# Mutating an antibody Fv against a putative pre-16S rRNA nuclease

Target, the putative pre-16S rRNA nuclease from Candidatus Azambacteria: MKYLGIDYGEKRIGIAVSDDNGMIAFPHATIENISSTLAEIKKICDAEKPVQIVIGMPMLIGEVSPFMRTIRMFGDALARFVQIPVVYENEIFTTKMATRDGAKKNTLDQSSAALILQSWIDRNRKKE

Starting Fv, with heavy (HC) and light (LC) chains each numbered sequentially: VH: QVQLVQSGGGVVQPGRSLKLSCLASGYTFTSYHMNWVKQRPGRGLEWIGRINFARGATHYNQDFKDRFTISRDKSKNTLYLQMNSLRPEDTAVYYCARQVTTYFDDWGQGTLVTVSS VL: DIQMTQSPSTLSASVGDRVTITCKASENIIDQVSWYQQKPGKAPKLLIYGADTLHTGVPSRFSGSGSGTDFTLTISSLQPDDFATYYCGQSYDLPSTFGQGTKVEVK

All structures here were models, and the effects on binding were predicted from them rather than measured.

## The heavy-chain loops and CDR-L3

The first variant changed HC valine 100 to glycine and HC threonine 101 to proline. The valine grazed target Asp76 and Arg80, while the threonine hydrogen-bonded to Asp76 and lay against Val86 and Tyr88. In silico, the variant matched the starting design, which remained the reference. The glycine made no stable contact, but the proline packed against target Asp76 and Tyr88, perhaps offsetting the lost hydrogen bond.

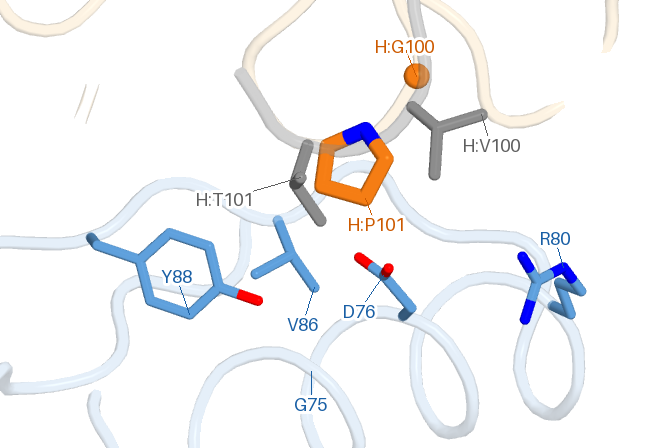
HC valine 100 to glycine and threonine 101 to proline, with old side chains gray, new ones orange, and target residues including Asp76 and Tyr88 blue. Throughout, dashed lines are the polar contacts of just the one model drawn; some don't hold up in repeat predictions, and the text doesn't count them.

Next came HC histidine 33 to leucine with LC proline 95 to aspartate. The histidine rested on target Pro85, and the LC proline had no lasting contact. Predicted binding hardly moved, so neither was kept. Leucine also covered Pro85, and the aspartate found no partner.

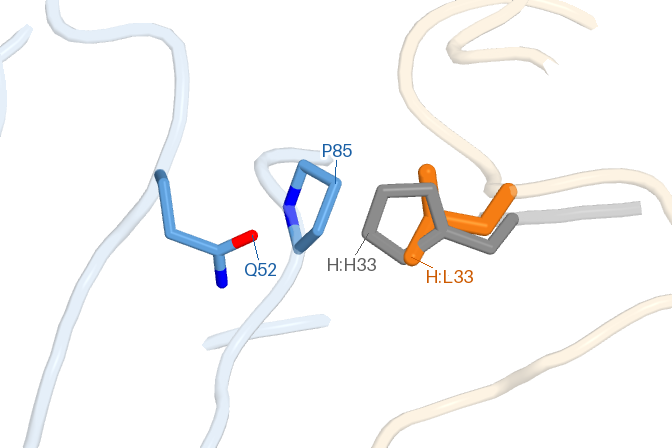
HC histidine 33 to leucine, near target Gln52 and Pro85.

HC asparagine 52, which only brushed target Val51 and Pro85, was mutated to tryptophan. This was predicted to improve binding and became the reference. The indole packed against target Val51, Ile84 and Pro85, probably covering a nonpolar patch that the small amide had left exposed.

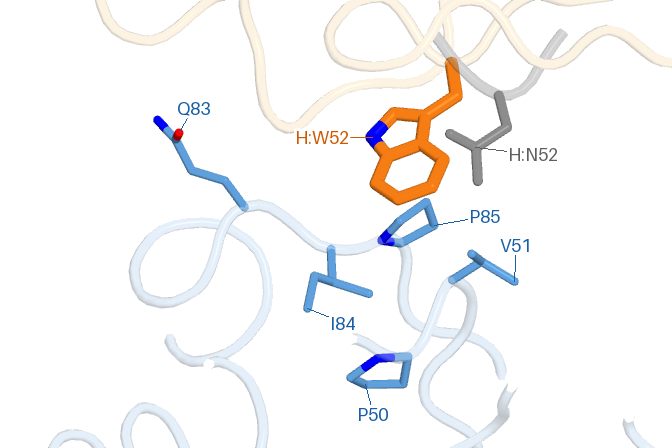
HC asparagine 52 to tryptophan, beside target Val51, Ile84 and Pro85.

Another variant combined HC threonine 30 to valine with LC aspartate 93 to leucine. The threonine skimmed target Gln83, and the aspartate formed salt bridges with Arg123 and Lys127. It underperformed badly in silico, with no reliable binding pose. Losing the salt bridges was a plausible cause, but neither mutation was tested alone.

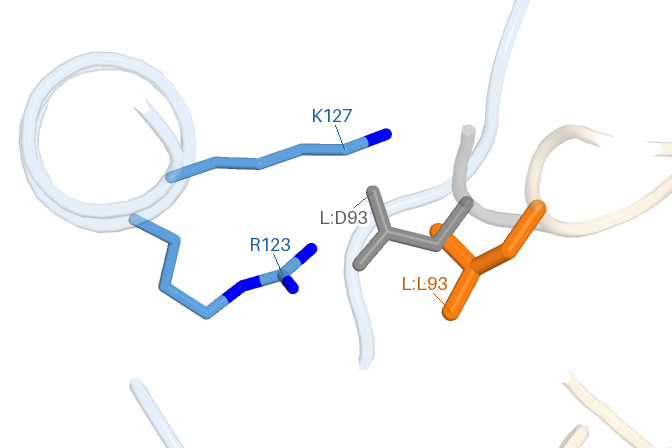
LC aspartate 93 to leucine, with target Arg123 and Lys127.

HC aspartate 105, which had no consistent target contact, was changed to glutamate. The variant was expected to bind about as well as the reference and was not retained. Glutamate kept the charge and likewise engaged nothing.

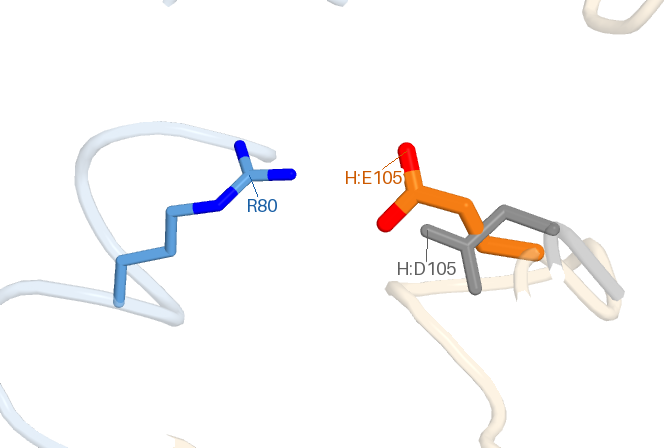
HC aspartate 105 to glutamate, with target Arg80.

HC threonine 101 to valine replaced a residue that hydrogen-bonded to target Asp76 and packed against Asp76 and Val86. The mutation was predicted to impair binding severely, and no trustworthy pose emerged. Valine has nearly the same shape, so putting a methyl in place of the hydroxyl beside a carboxylate was the likely problem. The earlier proline also lacked a hydroxyl, but its ring and the neighbouring glycine may have let the loop adapt.

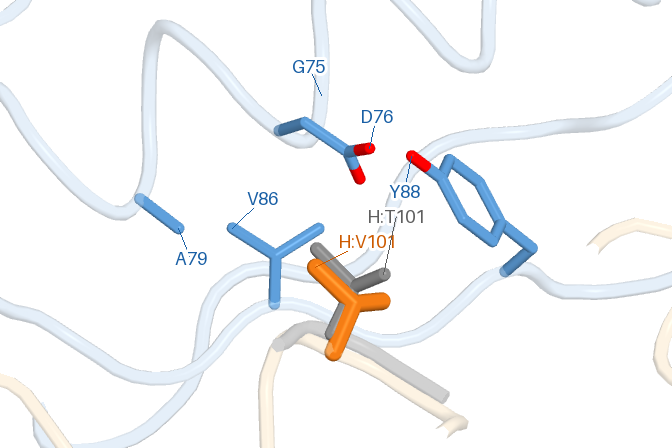
HC threonine 101 to valine, near target Asp76, Val86 and Tyr88.

HC tyrosine 32, in marginal contact with target Arg80, became glutamine. This variant outperformed the reference in silico and replaced it. Glutamine lightly touched target Ala79, Ile84 and Pro85. The slimmer side chain may have fitted better, though such faint contacts did not fully explain the gain.

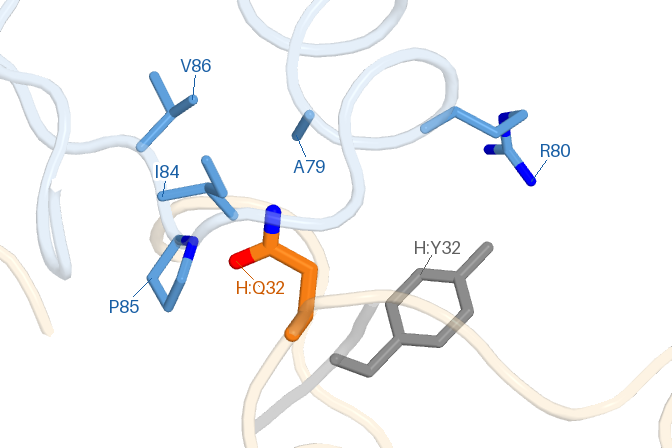
HC tyrosine 32 to glutamine, among target Ala79, Arg80, Ile84 and Pro85.

HC threonine 101, still engaging target Asp76 and Val86, was then mutated to leucine. A far weaker binder was expected, and the model could not place it with confidence. Like valine, leucine probably presented a branched hydrocarbon to a carboxylate that favored a hydrogen-bond donor.

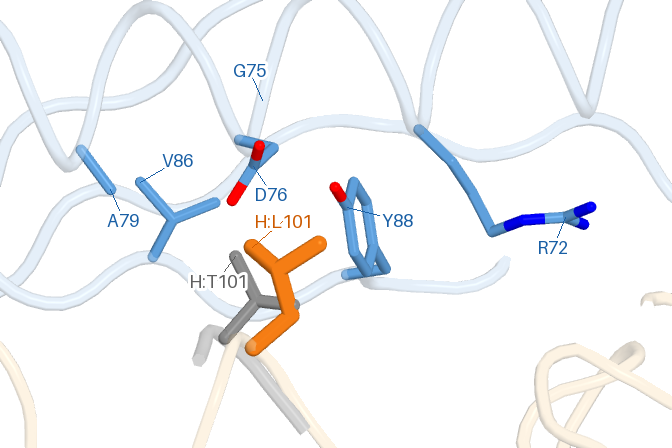
HC threonine 101 to leucine, near target Asp76, Val86 and Tyr88.

## CDR-L2 and the loops around it

LC isoleucine 30 to leucine was paired with LC aspartate 52 to tyrosine. The isoleucine lay against target Met57 and Asn90, while the aspartate touched Val64 and formed salt bridges with Arg69 and Arg72. Together they were predicted to diminish binding sharply. Leucine kept its contacts and added target Met59. Tyrosine packed against target Val64 and Arg69 without either salt bridge, making it the likelier culprit, although this variant could not separate the two.

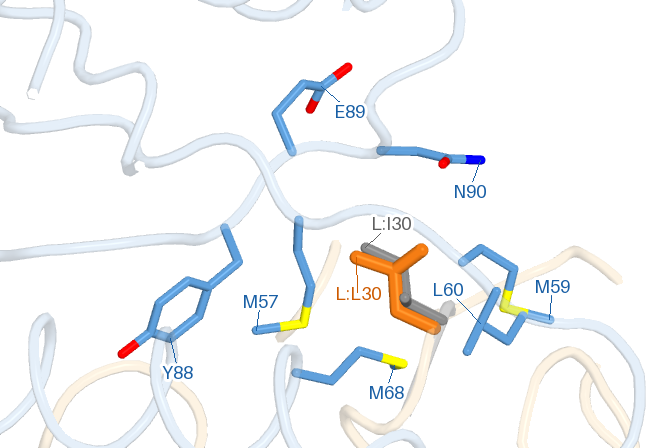
LC isoleucine 30 to leucine, near target Met57, Met59 and Asn90.

LC aspartate 52 to leucine altered the same partner of target Arg69 and Arg72, this time alone. It greatly underperformed in silico. Leucine touched target Val64 and Arg69, but the salt bridges disappeared, as did the hydrogen bonds from LC Gly50 and LC Thr53 to target Arg72. The carboxylate apparently held a wider polar network together.

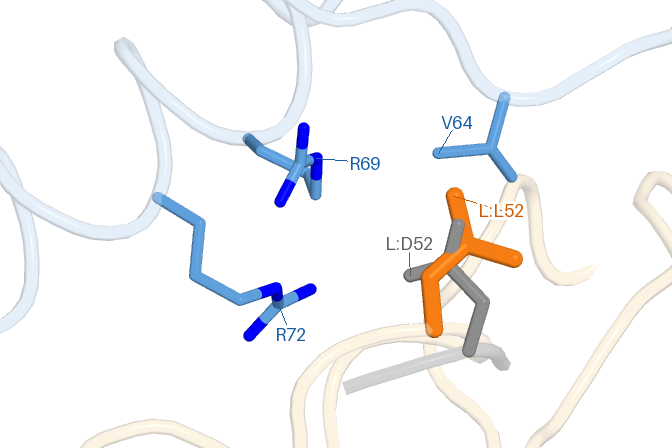
LC aspartate 52 to leucine, with target Val64, Arg69 and Arg72.

On the other chain, HC phenylalanine 29 to isoleucine accompanied HC glutamine 32 to tyrosine, a reversion. The phenylalanine had no stable target contact, and the glutamine grazed target Ala79, Ile84 and Pro85. The prediction was for a much weaker binder. Tyrosine again just reached target Arg80, and isoleucine made no lasting contact. The reversion presumably gave up the earlier gain, and replacing the phenylalanine may also have disturbed the loop's internal packing.

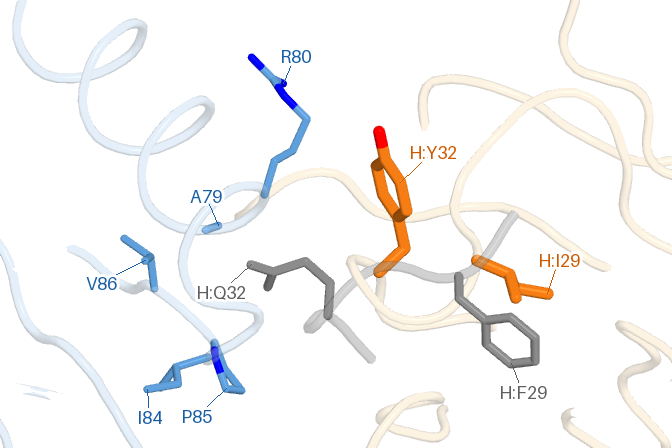
HC glutamine 32 to tyrosine and phenylalanine 29 to isoleucine, with target Ala79, Arg80, Ile84 and Pro85.

LC tyrosine 92, which leaned on target Arg123, was mutated to lysine. This was predicted to impair binding. The lysine put a positive charge close to that arginine, so repulsion probably replaced useful packing.

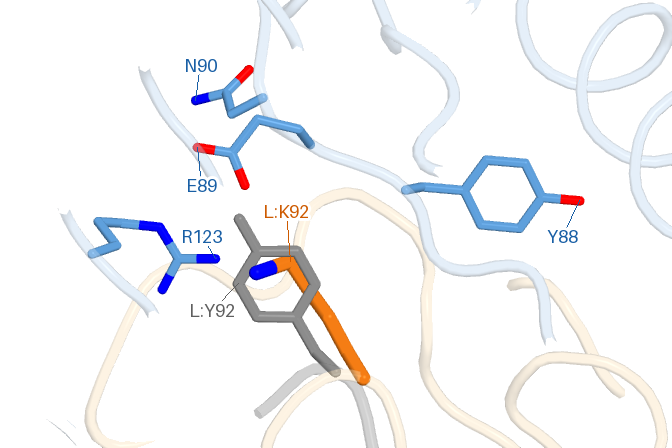
LC tyrosine 92 to lysine, near target Asn90 and Arg123.

LC glycine 50 to asparagine added a side chain where the backbone hydrogen-bonded to target Arg72. The variant fell far short of the reference in silico. Asparagine packed against Arg72, but the backbone bond was gone, and HC Thr101 lost its contacts with target Asp76 and Val86. There seemed to be little room for a side chain.

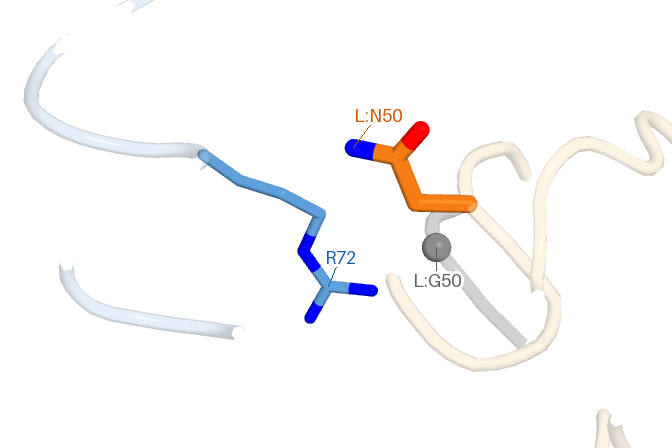
LC glycine 50 to asparagine, beside target Arg72.

The same LC glycine 50, with its backbone bond to target Arg72, was also changed to glutamate. A large drop in binding was predicted. Glutamate kept that bond and added a salt bridge to Arg72, but it sat near the like charge of target Asp76. The pose shifted and HC Thr101 again lost its contacts, suggesting that crowding outweighed the new charge pair.

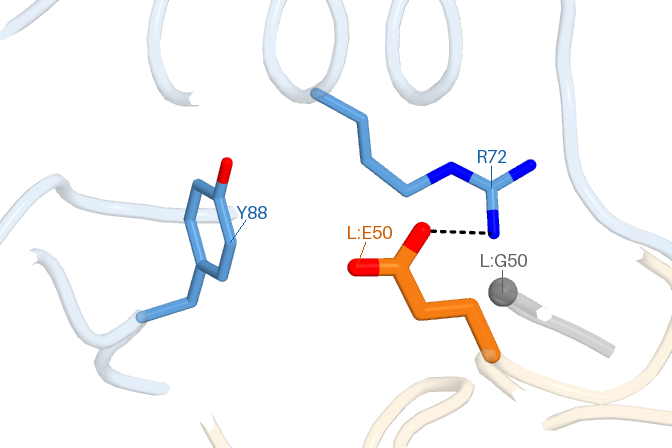
LC glycine 50 to glutamate, with target Arg72 and Tyr88.

## Across the light-chain CDRs

LC asparagine 28 to valine came with LC leucine 94 to tryptophan. The asparagine just reached target Asn90, and the leucine had no persistent contact in the reference. The pair was predicted to boost binding, and both were carried forward. Valine packed against target Met59, while tryptophan lay against Lys127 and hydrogen-bonded to it through its own backbone. LC Ser67 also gained contacts with target Leu60 and Gly62. Added nonpolar contact probably helped, but the credit could not be divided.

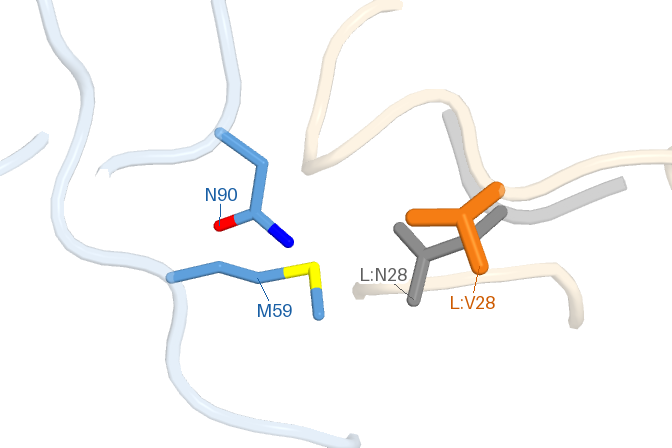
LC asparagine 28 to valine, near target Met59 and Asn90.

On this reference, LC aspartate 52 to tyrosine was tried alone, again replacing the salt-bridge partner of target Arg69 and Arg72. The variant was expected to be a far weaker binder. Tyrosine packed against target Val64 and both arginines and even hydrogen-bonded to Arg72, yet these contacts apparently could not stand in for the charge.

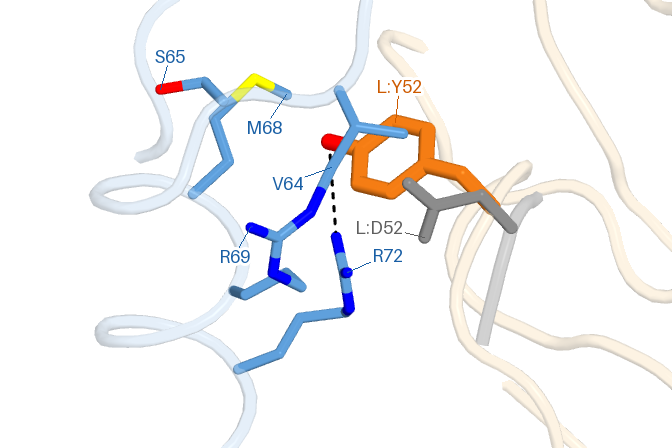
LC aspartate 52 to tyrosine, with target Val64, Arg69 and Arg72.

LC aspartate 52 to glutamate lengthened the acid that touched target Val64 and bridged those arginines. It underperformed in silico, though by less than the neutral replacements. Both salt bridges and the Val64 contact survived, so the contacts offered no clear explanation. The extra methylene may have worsened the geometry.

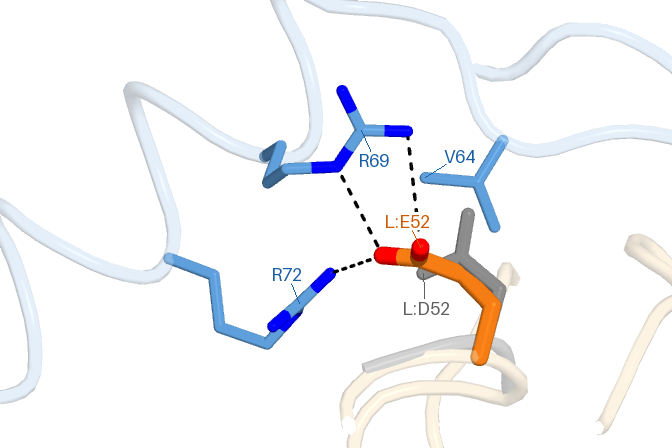
LC aspartate 52 to glutamate, with target Val64, Arg69 and Arg72.

## The whole interface

The best design carried HC Gln32, HC Trp52, LC Val28 and LC Trp94. It was expected to be a much stronger binder than the starting Fv, and its interface was modelled with confidence.

Its sequence: VH: QVQLVQSGGGVVQPGRSLKLSCLASGYTFTSQHMNWVKQRPGRGLEWIGRIWFARGATHYNQDFKDRFTISRDKSKNTLYLQMNSLRPEDTAVYYCARQVTTYFDDWGQGTLVTVSS VL: DIQMTQSPSTLSASVGDRVTITCKASEVIIDQVSWYQQKPGKAPKLLIYGADTLHTGVPSRFSGSGSGTDFTLTISSLQPDDFATYYCGQSYDWPSTFGQGTKVEVK

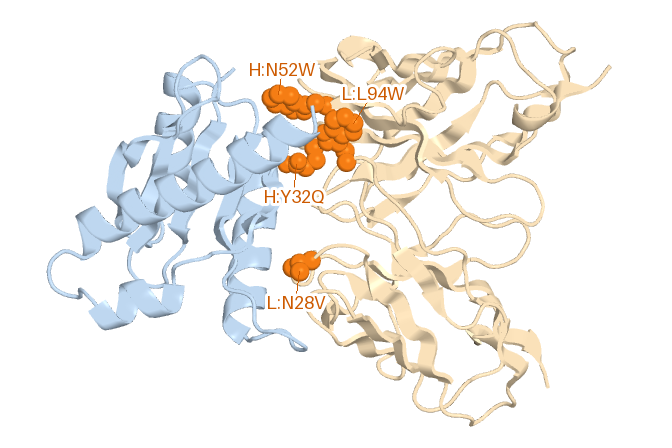
The final complex, with the target pale blue, the binder pale orange and the side chains that differ from the start as orange spheres.

The predictions favored a polar core. Target Arg69 and Arg72 were best met by a short acid at LC 52, with glycine at LC 50, and target Asp76 by the hydroxyl of HC Thr101. Target Arg123 and Lys127 paired with LC Asp93, which looked worth keeping although it was never mutated alone.

Around that core, the models preferred a large aromatic at HC 52 over target Val51, Ile84 and Pro85, and glutamine at HC 32, which hydrogen-bonded to the target's Ile84 backbone in the final model. Valine at LC 28 and tryptophan at LC 94, tested only together, suited target Met59 and Lys127.

The predictions argued against neutral or longer residues at LC 52, side chains at LC 50, valine or leucine at HC 101, and a positive charge at LC 92 beside target Arg123.